# Designing a minibinder against an ImmA/IrrE family metallo-endopeptidase

The target is an ImmA/IrrE family metallo-endopeptidase: MIKQEIYLEKYDWNVIVCHIANQEDVDEAMDLLSSIDCKGQPLLDAYDHISTDSSNKGLTYTNVSKKTSVVLICKSTSEGEYINSLTHEMFHVVAHICNHLGIDMQGEEPCYLMGWLCQSIL

The starting binder: QRARASVSVELTPKGERLTITVTVGKQRFIWTLDLAQLRGPSAEEKRALAVLLRAAANGVDTDDDGDAGEALARRIYRAAQILSRALIRDLMQ

Predicted structure:
């Protein structure tokens, strides 16, 4: 597994990005989701979403009580597909953080956070 | 007060998973990298890379100046980014 963890000091938030290559990585990602209290139907849905090679390219799960977001990126076939998937999921993370903290999504702060997250991972 | 830096580099008992933690001030970055996925380098070359990164990380911890330690930590951060990007690219094949 390739995993990147970032602590965002300004928001007291952890962002964990997993790049899924094989079934062992899927199993490890499910353990990670369980560790932030993802369970029951949401966990089964995440497993099905990532295990099946369909149109699904990634998944973001956030536990606001733990101030933690987990992002799963499925295996990409090009750099363009990878950038598309990663930026899609990072926008969910930005929205989850900003919505929880009452930060206006139409302001500049979400834009800077989005750029910083993508820069840190790409 | 100047930003403090630390770096830790761990290799799993199987010798295939590298964990790099870089802390600069209150910012923390952790990479977990399955080196078996990296194409090109031999297993011996991958282990040598891990040893070199660990040695560099020790240089951060033993630096009394703080500024030189932070500069080294930022170089290790960039090296970790480059390694992570190479692994992600190899997955696309």
């Amino acid at each position: 597994m390739i995993k990147q963890e970032i602590y965002l000091e300004k928001y007291d938030w952890n962002v964990i990005v997993c790049h899924i290559a094989n079934q062992e990585d899927v199993d490890e990602a499910m353990d990670l989701l369980s560790s932030i209290d993802c369970k029951g139907q949401p966990l089964l849905d995440a497993y099905d979403h990532i295990s099946t090679d369909s149109s699904n390219k990634g998944l973001t799960y956030t536990n606001v009580s733990k101030k933690t977001s987990v992002v799963l990126i499925c295996k990409s076939t090009s750099e363009g597909e990878y950038i598309n998937s990663l930026t899609h999921e990072m926008f969910h993370v930005v929205a989850h953080i900003c919505n929880h903290l009452g930060i206006d999504m139409q302001g500049e702060e979400p834009c800077y956070l989005m750029g910083w997250l993508c820069q840190s991972i790409l | 007060q100047r930003a403090r830096a630390s770096v830790s580099v761990e290799l799993t008992p199987k010798g295939e998973r590298l964990t790099i933690t870089v802390t600069v001030g209150k910012q923390r970055f952790i990479w977990t990298l399955d080196l078996a996925q990296l194409r090109g380098p031999s297993a011996e070359e991958k282990r040598a890379l891990a040893v070199l990164l660990r040695a560099a990380a020790n240089g951060v911890d033993t630096d009394d100046d703080g500024d030189a330690g932070e500069a080294l930590a930022r170089r290790i951060y960039r090296a970790a980014q480059i390694l992570s990007r190479a692994l992600i690219r190899d997955l696309m094949q």

All structures and binding effects here are computed, and would need experiments to confirm them.

1. The binder's Arg17 forms a salt bridge with target Glu28, while its Ile30 and Asp34 pair backbone to backbone with target Glu5 and Met1. What's the likely effect of p.Arg17Lys/p.Ile30Arg/p.Asp34Met? A predicted loss in binding, so the starting design remains the incumbent. Lys17 keeps the bridge, Arg30 adds one to target Glu5, and Met34 removes a negative charge near target Asp25. However, Met34 gives up a hydrogen bond to target Met1, and binder Leu91 loses target Ala21. These mixed changes do little to explain the loss.

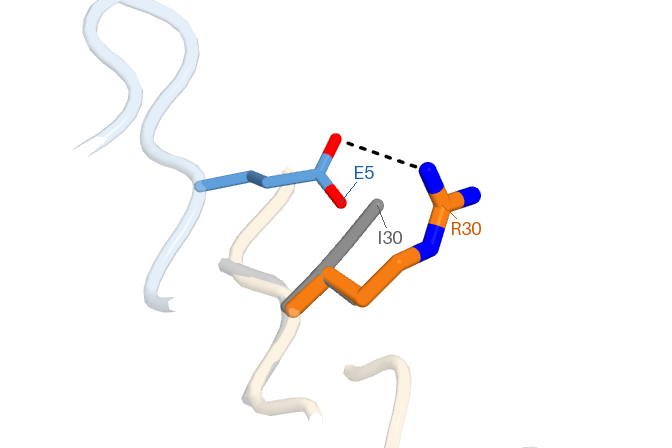
The p.Ile30Arg mutation beside target Glu5, with the old side chain gray, the new one orange and the target's residues blue. Dashes in these pictures mark polar contacts in a single prediction; the description keeps to bonds found in a majority of the models.

2. The binder's Lys14 sits in a loop, with no lasting hold on the target. Does p.Lys14Arg retain, exceed or fall short of the incumbent's binding? It is predicted to retain it, and the incumbent stays. Arginine finds no steady partner either, which probably makes this exchange of positive side chains neutral.

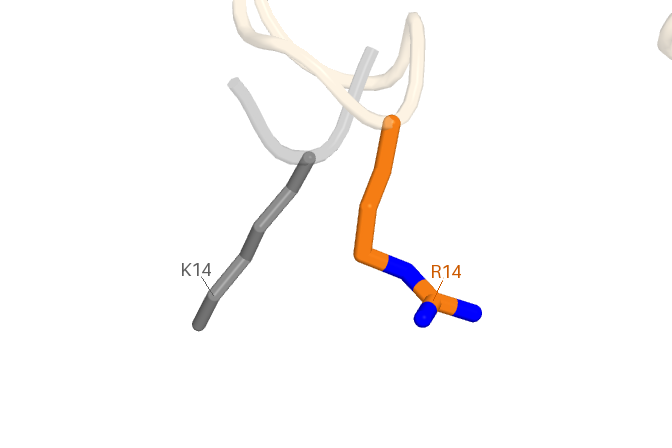
The p.Lys14Arg mutation, with no target residue close enough to draw.

3. On the binder's second helix, Arg85 hydrogen-bonds to the backbone of target Leu122 and Arg89 grazes target Glu79; on its third strand, Leu33 brushes target Met1 and Ile2. Is p.Leu33Arg/p.Arg85Pro/p.Arg89Asn an upgrade or a downgrade? A large predicted downgrade. The binder can no longer be placed reliably, so there are no contacts to interpret. Proline may disrupt the helix, though the mutations cannot be separated.

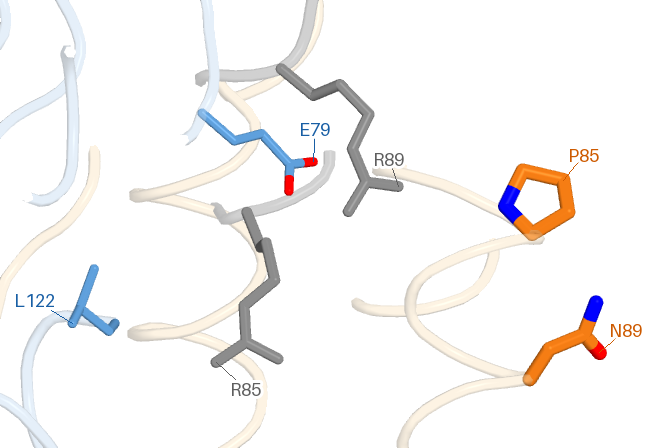
The p.Arg85Pro/p.Arg89Asn mutations laid onto the earlier design's pose, near target Glu79 and Leu122.

4. Binder Gln27, on the third strand, grazes target Tyr7 and Trp116, while the binder's Gly25 in a loop and Ala43 in the first helix make no steady contact. What's the likely effect of p.Gly25Ala/p.Gln27Ser/p.Ala43Glu? No real change in predicted binding, and the variant is set aside. Ser27 only brushes target Tyr7 and Glu9, and the other two remain unengaged, so presumably little is gained or lost at the interface.

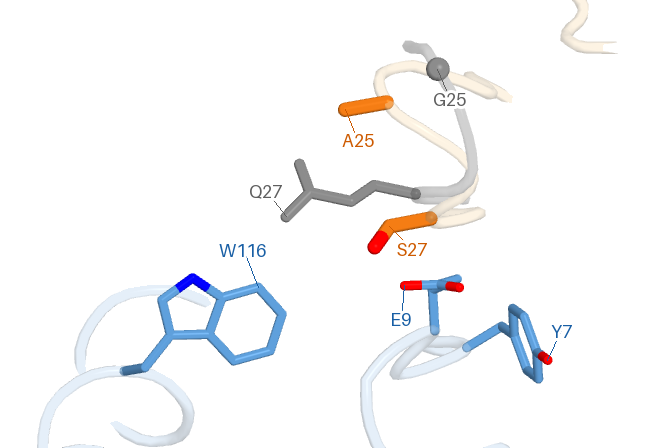
The p.Gly25Ala/p.Gln27Ser mutations with target Tyr7, Glu9 and Trp116.

5. Binder Lys26 rests against target Glu9, Phe29 against target Ile6, and Ile88 against target Ile2, His19 and Tyr82. Does p.Lys26Arg/p.Phe29His/p.Ile88Met retain, exceed or fall short of the incumbent's binding? It exceeds it in the prediction and becomes the incumbent. Arg26 adds a salt bridge to Glu9, His29 keeps Ile6 while touching target Ser120 and hydrogen-bonding to target Gln4, and Met88 keeps the same partners. Binder Gln27 and Trp31 also gain hydrogen bonds, to the target's Glu9 backbone and Gln4. This richer polar network may explain the gain, though no single mutation can claim it.

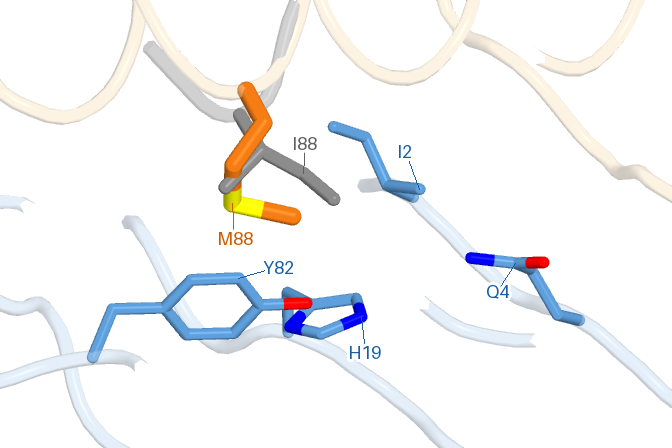
The p.Ile88Met mutation among target Ile2, Gln4, His19 and Tyr82.

6. Binder Ile30 and Thr32 pair with the target strand at Glu5 and Lys3, and loop residue Gln37 skims target Met1, Ala21 and Asn22. Is p.Ile30His/p.Thr32Tyr/p.Gln37Val an upgrade or a downgrade? A steep computed downgrade. The pairing survives, Tyr32 reaches target Glu5 and Val37 meets target Ile2, but the new hydrogen bonds from binder Gln27 and Trp31 disappear. Bulky rings may shift the strand enough to spoil them.

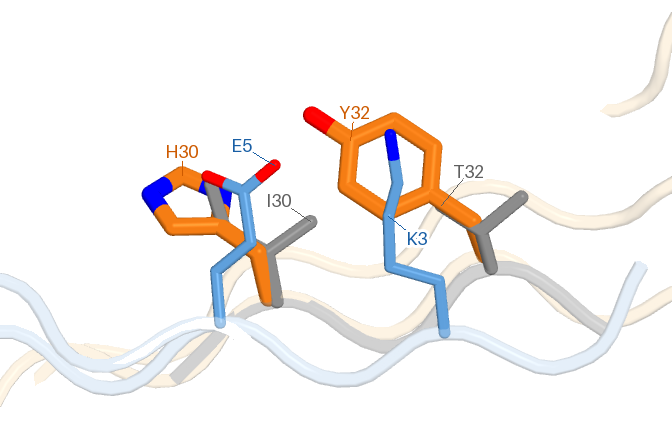
The p.Ile30His/p.Thr32Tyr mutations opposite target Lys3 and Glu5.

7. Asp90, on the binder's second helix, has no regular target partner. What's the likely effect of p.Asp90Thr? A predicted gain in binding, and the mutation is carried forward. Thr90 has no partner either, but its neighbors rearrange: Met88 gains target Leu122, Leu91 gains target His19 and Lys75, and both leave target Ile2. The benefit seems indirect, perhaps through a better seating of the helix end.

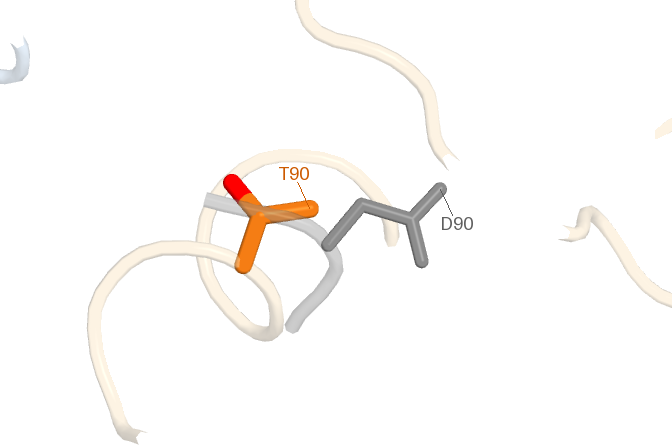
The p.Asp90Thr mutation, with no target residue near enough to show.

8. The binder's Gln1, Val9 and Lys14 all lack stable contact with the target. Does p.Gln1Arg/p.Val9Met/p.Lys14Arg retain, exceed or fall short of the incumbent's binding? It is expected to retain it, and is not adopted. None of the replacements engages the target, and binder Met88 loses target Leu122 at no evident cost.

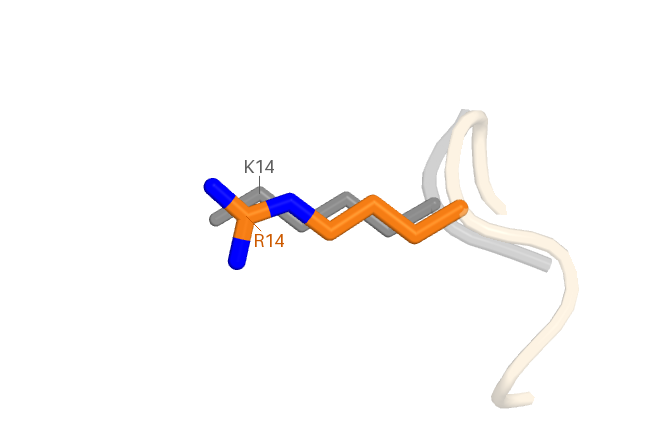
The p.Lys14Arg mutation, with no target residue within drawing range.

9. Binder Gln37 now hydrogen-bonds to the backbone of target Met1, while Val9 and Leu11 on the binder's first strand have no steady partners. Is p.Val9Met/p.Leu11Asp/p.Gln37Asp an upgrade or a downgrade? A predicted upgrade, and the new incumbent. Asp37 keeps the bond despite lying near target Asp25, and Met9 and Asp11 remain unengaged. Binder Lys14, though, now lies against target Glu24, bonds to its backbone and forms a salt bridge with Asp25. The mutations may help by positioning its loop over this acidic patch.

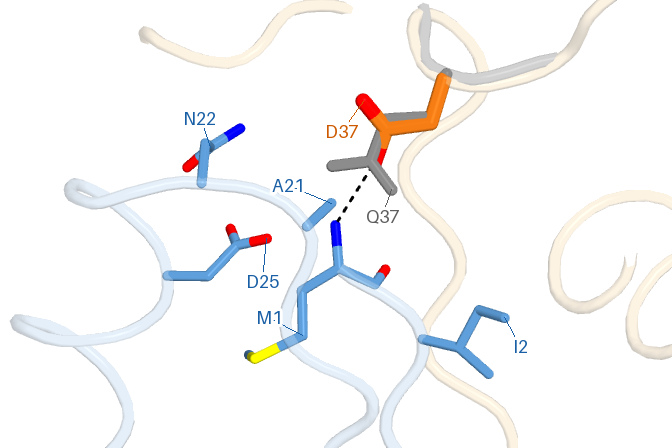
The p.Gln37Asp mutation with target Met1, Ile2, Ala21, Asn22 and Asp25.

10. Binder Leu33 touches target Ile2, Asp34 bonds to target Met1, and Leu91 nestles among target His19, Ala21, Lys75 and Tyr82. What's the likely effect of p.Leu33Glu/p.Asp34Glu/p.Leu91Ala? A large predicted loss, with no trustworthy bound arrangement. Charging one hydrophobic position and shortening another plausibly removes important packing, but there are no contacts to confirm this.

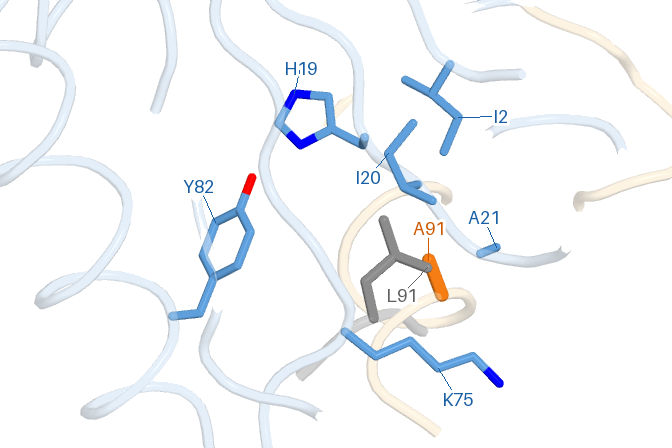
The p.Leu91Ala mutation with target Ile2, His19, Ile20, Ala21, Lys75 and Tyr82.

11. Binder Arg17 bridges to target Glu28, Asp37 bonds to target Met1, and Leu91 supplements its packing with a backbone bond to target Ser76. Does p.Arg17Gln/p.Asp37Gly/p.Leu91Ala retain, exceed or fall short of the incumbent's binding? It is computed to fall far short. Gln17 and Gly37 let go, Ala91 merely grazes target Lys75, and binder Met92 loses its backbone bond to target Ser78. Weakening several separate anchors together probably accounts for the size of the drop.

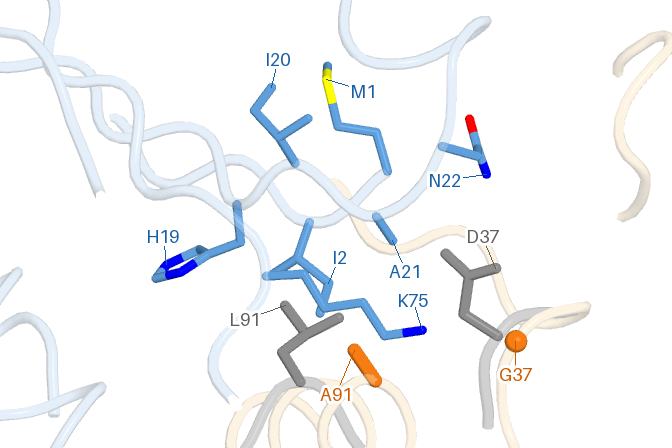
The p.Asp37Gly/p.Leu91Ala mutations with target residues including Met1, His19, Ala21 and Lys75.

12. Arg17 reaches target Glu28 from the binder's second strand. Is p.Arg17Phe alone an upgrade or a downgrade? A predicted downgrade. Phenylalanine cannot form the salt bridge and finds no substitute, and binder Lys14 loses target Glu24 and Asp25. Arginine thus appears both to complement the acidic patch and to help hold the nearby loop there.

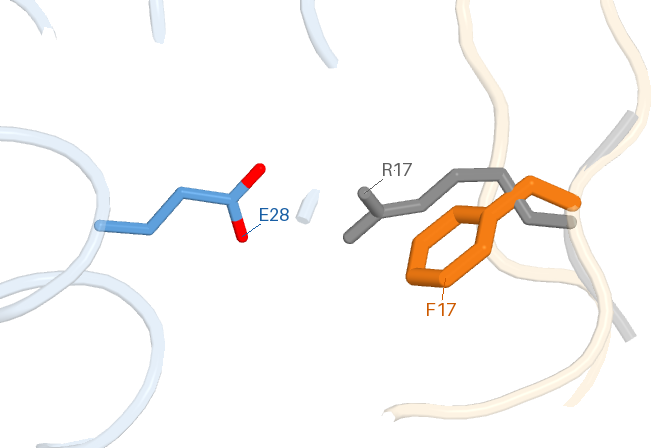
The p.Arg17Phe mutation beside target Glu28.

13. Binder Lys14 engages target Glu24, Asp25 and Glu28, binder Gln27 contacts target Leu8 and Glu9, and binder Asp34 holds target Met1. What's the likely effect of p.Lys14Tyr/p.Gln27Asp/p.Asp34Phe? A loss in modelled binding. Tyr14 and Phe34 make only glancing contact, and Asp27 keeps the bond to Glu9 but leaves Leu8. Binder Arg17 also loses its bridge. The aromatic rings seem unable to replace the charge pairing and hydrogen bonds.

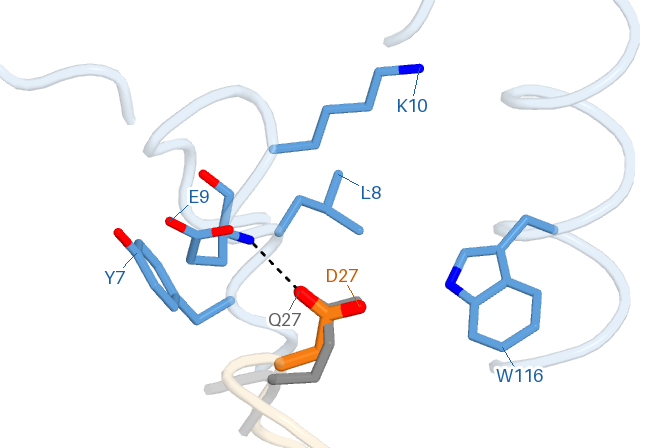
The p.Gln27Asp mutation with target Tyr7, Leu8, Glu9, Lys10 and Trp116.

14. Binder Arg28 and Arg85 lie against target Tyr7 and Leu122 respectively and bond to their backbones, while Leu91 fills the site around target His19 and Tyr82. Does p.Arg28Lys/p.Arg85Thr/p.Leu91Ala retain, exceed or fall short of the incumbent's binding? It is predicted to fall short. Lys28 and Thr85 keep the hydrogen bonds but lose the packing, and Ala91 only skims target Lys75 and Ser76. The smaller side chains probably bury too little surface.

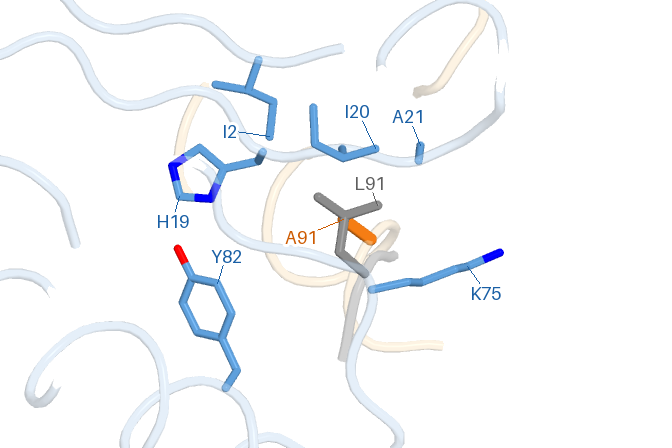
The p.Leu91Ala mutation amid target Ile2, His19, Ile20, Ala21, Lys75 and Tyr82.

15. Binder Arg26 now simply leans on target Glu9, Leu91 occupies its site around target His19, and Met92 touches target Glu79 and Tyr82 with a backbone bond to Ser78. Is p.Arg26Phe/p.Leu91Met/p.Met92Glu an upgrade or a downgrade? A computed downgrade. Phe26 still meets Glu9, and Met91 trades target Lys75 for Ile2. Glu92 loses the backbone bond and brings a negative charge close to Glu79, making repulsion a plausible cause, though the other mutations may contribute.

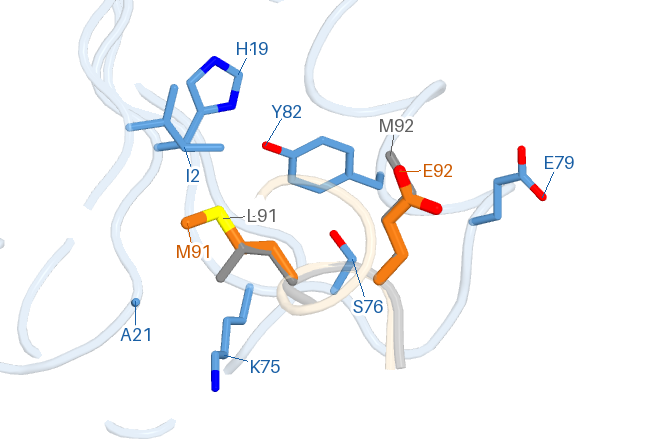
The p.Leu91Met/p.Met92Glu mutations with target residues including His19, Lys75, Glu79 and Tyr82.

16. Binder Lys14 holds the target's acidic patch, Arg26 touches its Glu9, and Asp34 bonds to its Met1. What's the likely effect of p.Lys14Glu/p.Arg26Pro/p.Asp34Leu? A large loss in predicted binding. Pro26 still touches Glu9, but Glu14 loses the salt bridges and Leu34 the hydrogen bonds. Reversing a charge beside acidic residues while loosening the strand's end is a likely explanation.

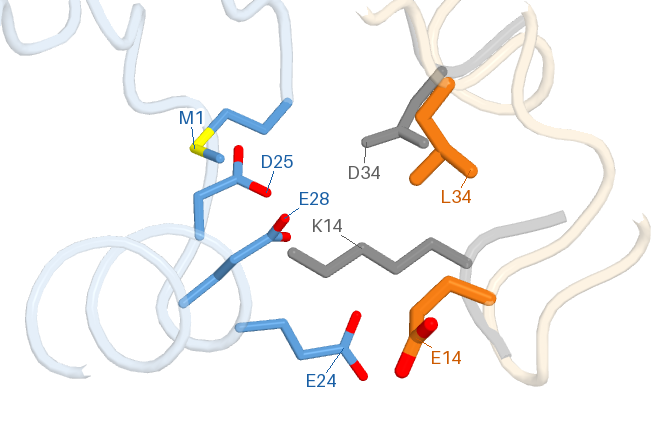
The p.Lys14Glu/p.Asp34Leu mutations with target Met1, Glu24, Asp25 and Glu28.

The best design is variant 9, which carries p.Val9Met/p.Leu11Asp/p.Lys26Arg/p.Phe29His/p.Gln37Asp/p.Ile88Met/p.Asp90Thr. Its interface is modelled with confidence, and its predicted binding is far better than that of the starting design.

Its sequence: QRARASVSMEDTPKGERLTITVTVGRQRHIWTLDLADLRGPSAEEKRALAVLLRAAANGVDTDDDGDAGEALARRIYRAAQILSRALMRTLMQ

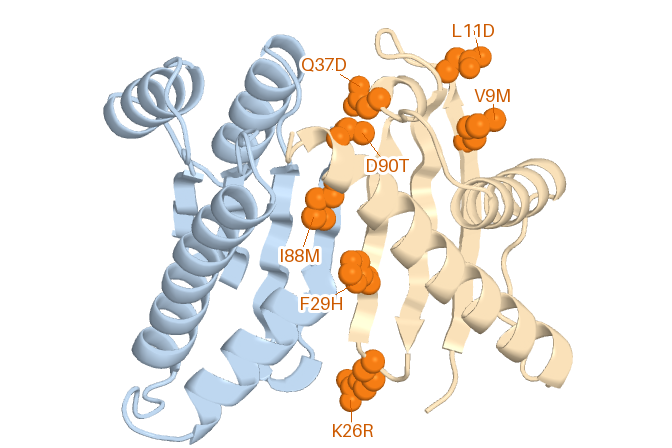
The final complex, with the target pale blue, the binder pale orange and side chains that differ from the start as orange spheres.

What, then, does this target want? The predictions favor a binder strand whose residues 28, 30, 32 and 34 pair with the backbone of target Tyr7, Glu5, Lys3 and Met1, supported by His29 and Trp31 hydrogen-bonding to target Gln4. They favor the positive charges of binder Lys14 and Arg17 facing target Glu24, Asp25 and Glu28. They also favor hydrophobic side chains at binder positions 33 and 87 against target Ile2, and at 88, 91 and 92 around target Tyr82, with threonine preferred to aspartate at binder position 90.

The predictions disfavor removing those positive charges, shrinking binder Leu91, charging position 33, replacing Asp34, putting rings at 30 and 32 or proline in the second helix, and placing an acid beside target Glu79. Of these warnings, only the loss of binder Arg17 rests on a single mutation; the rest are inferred from combined changes.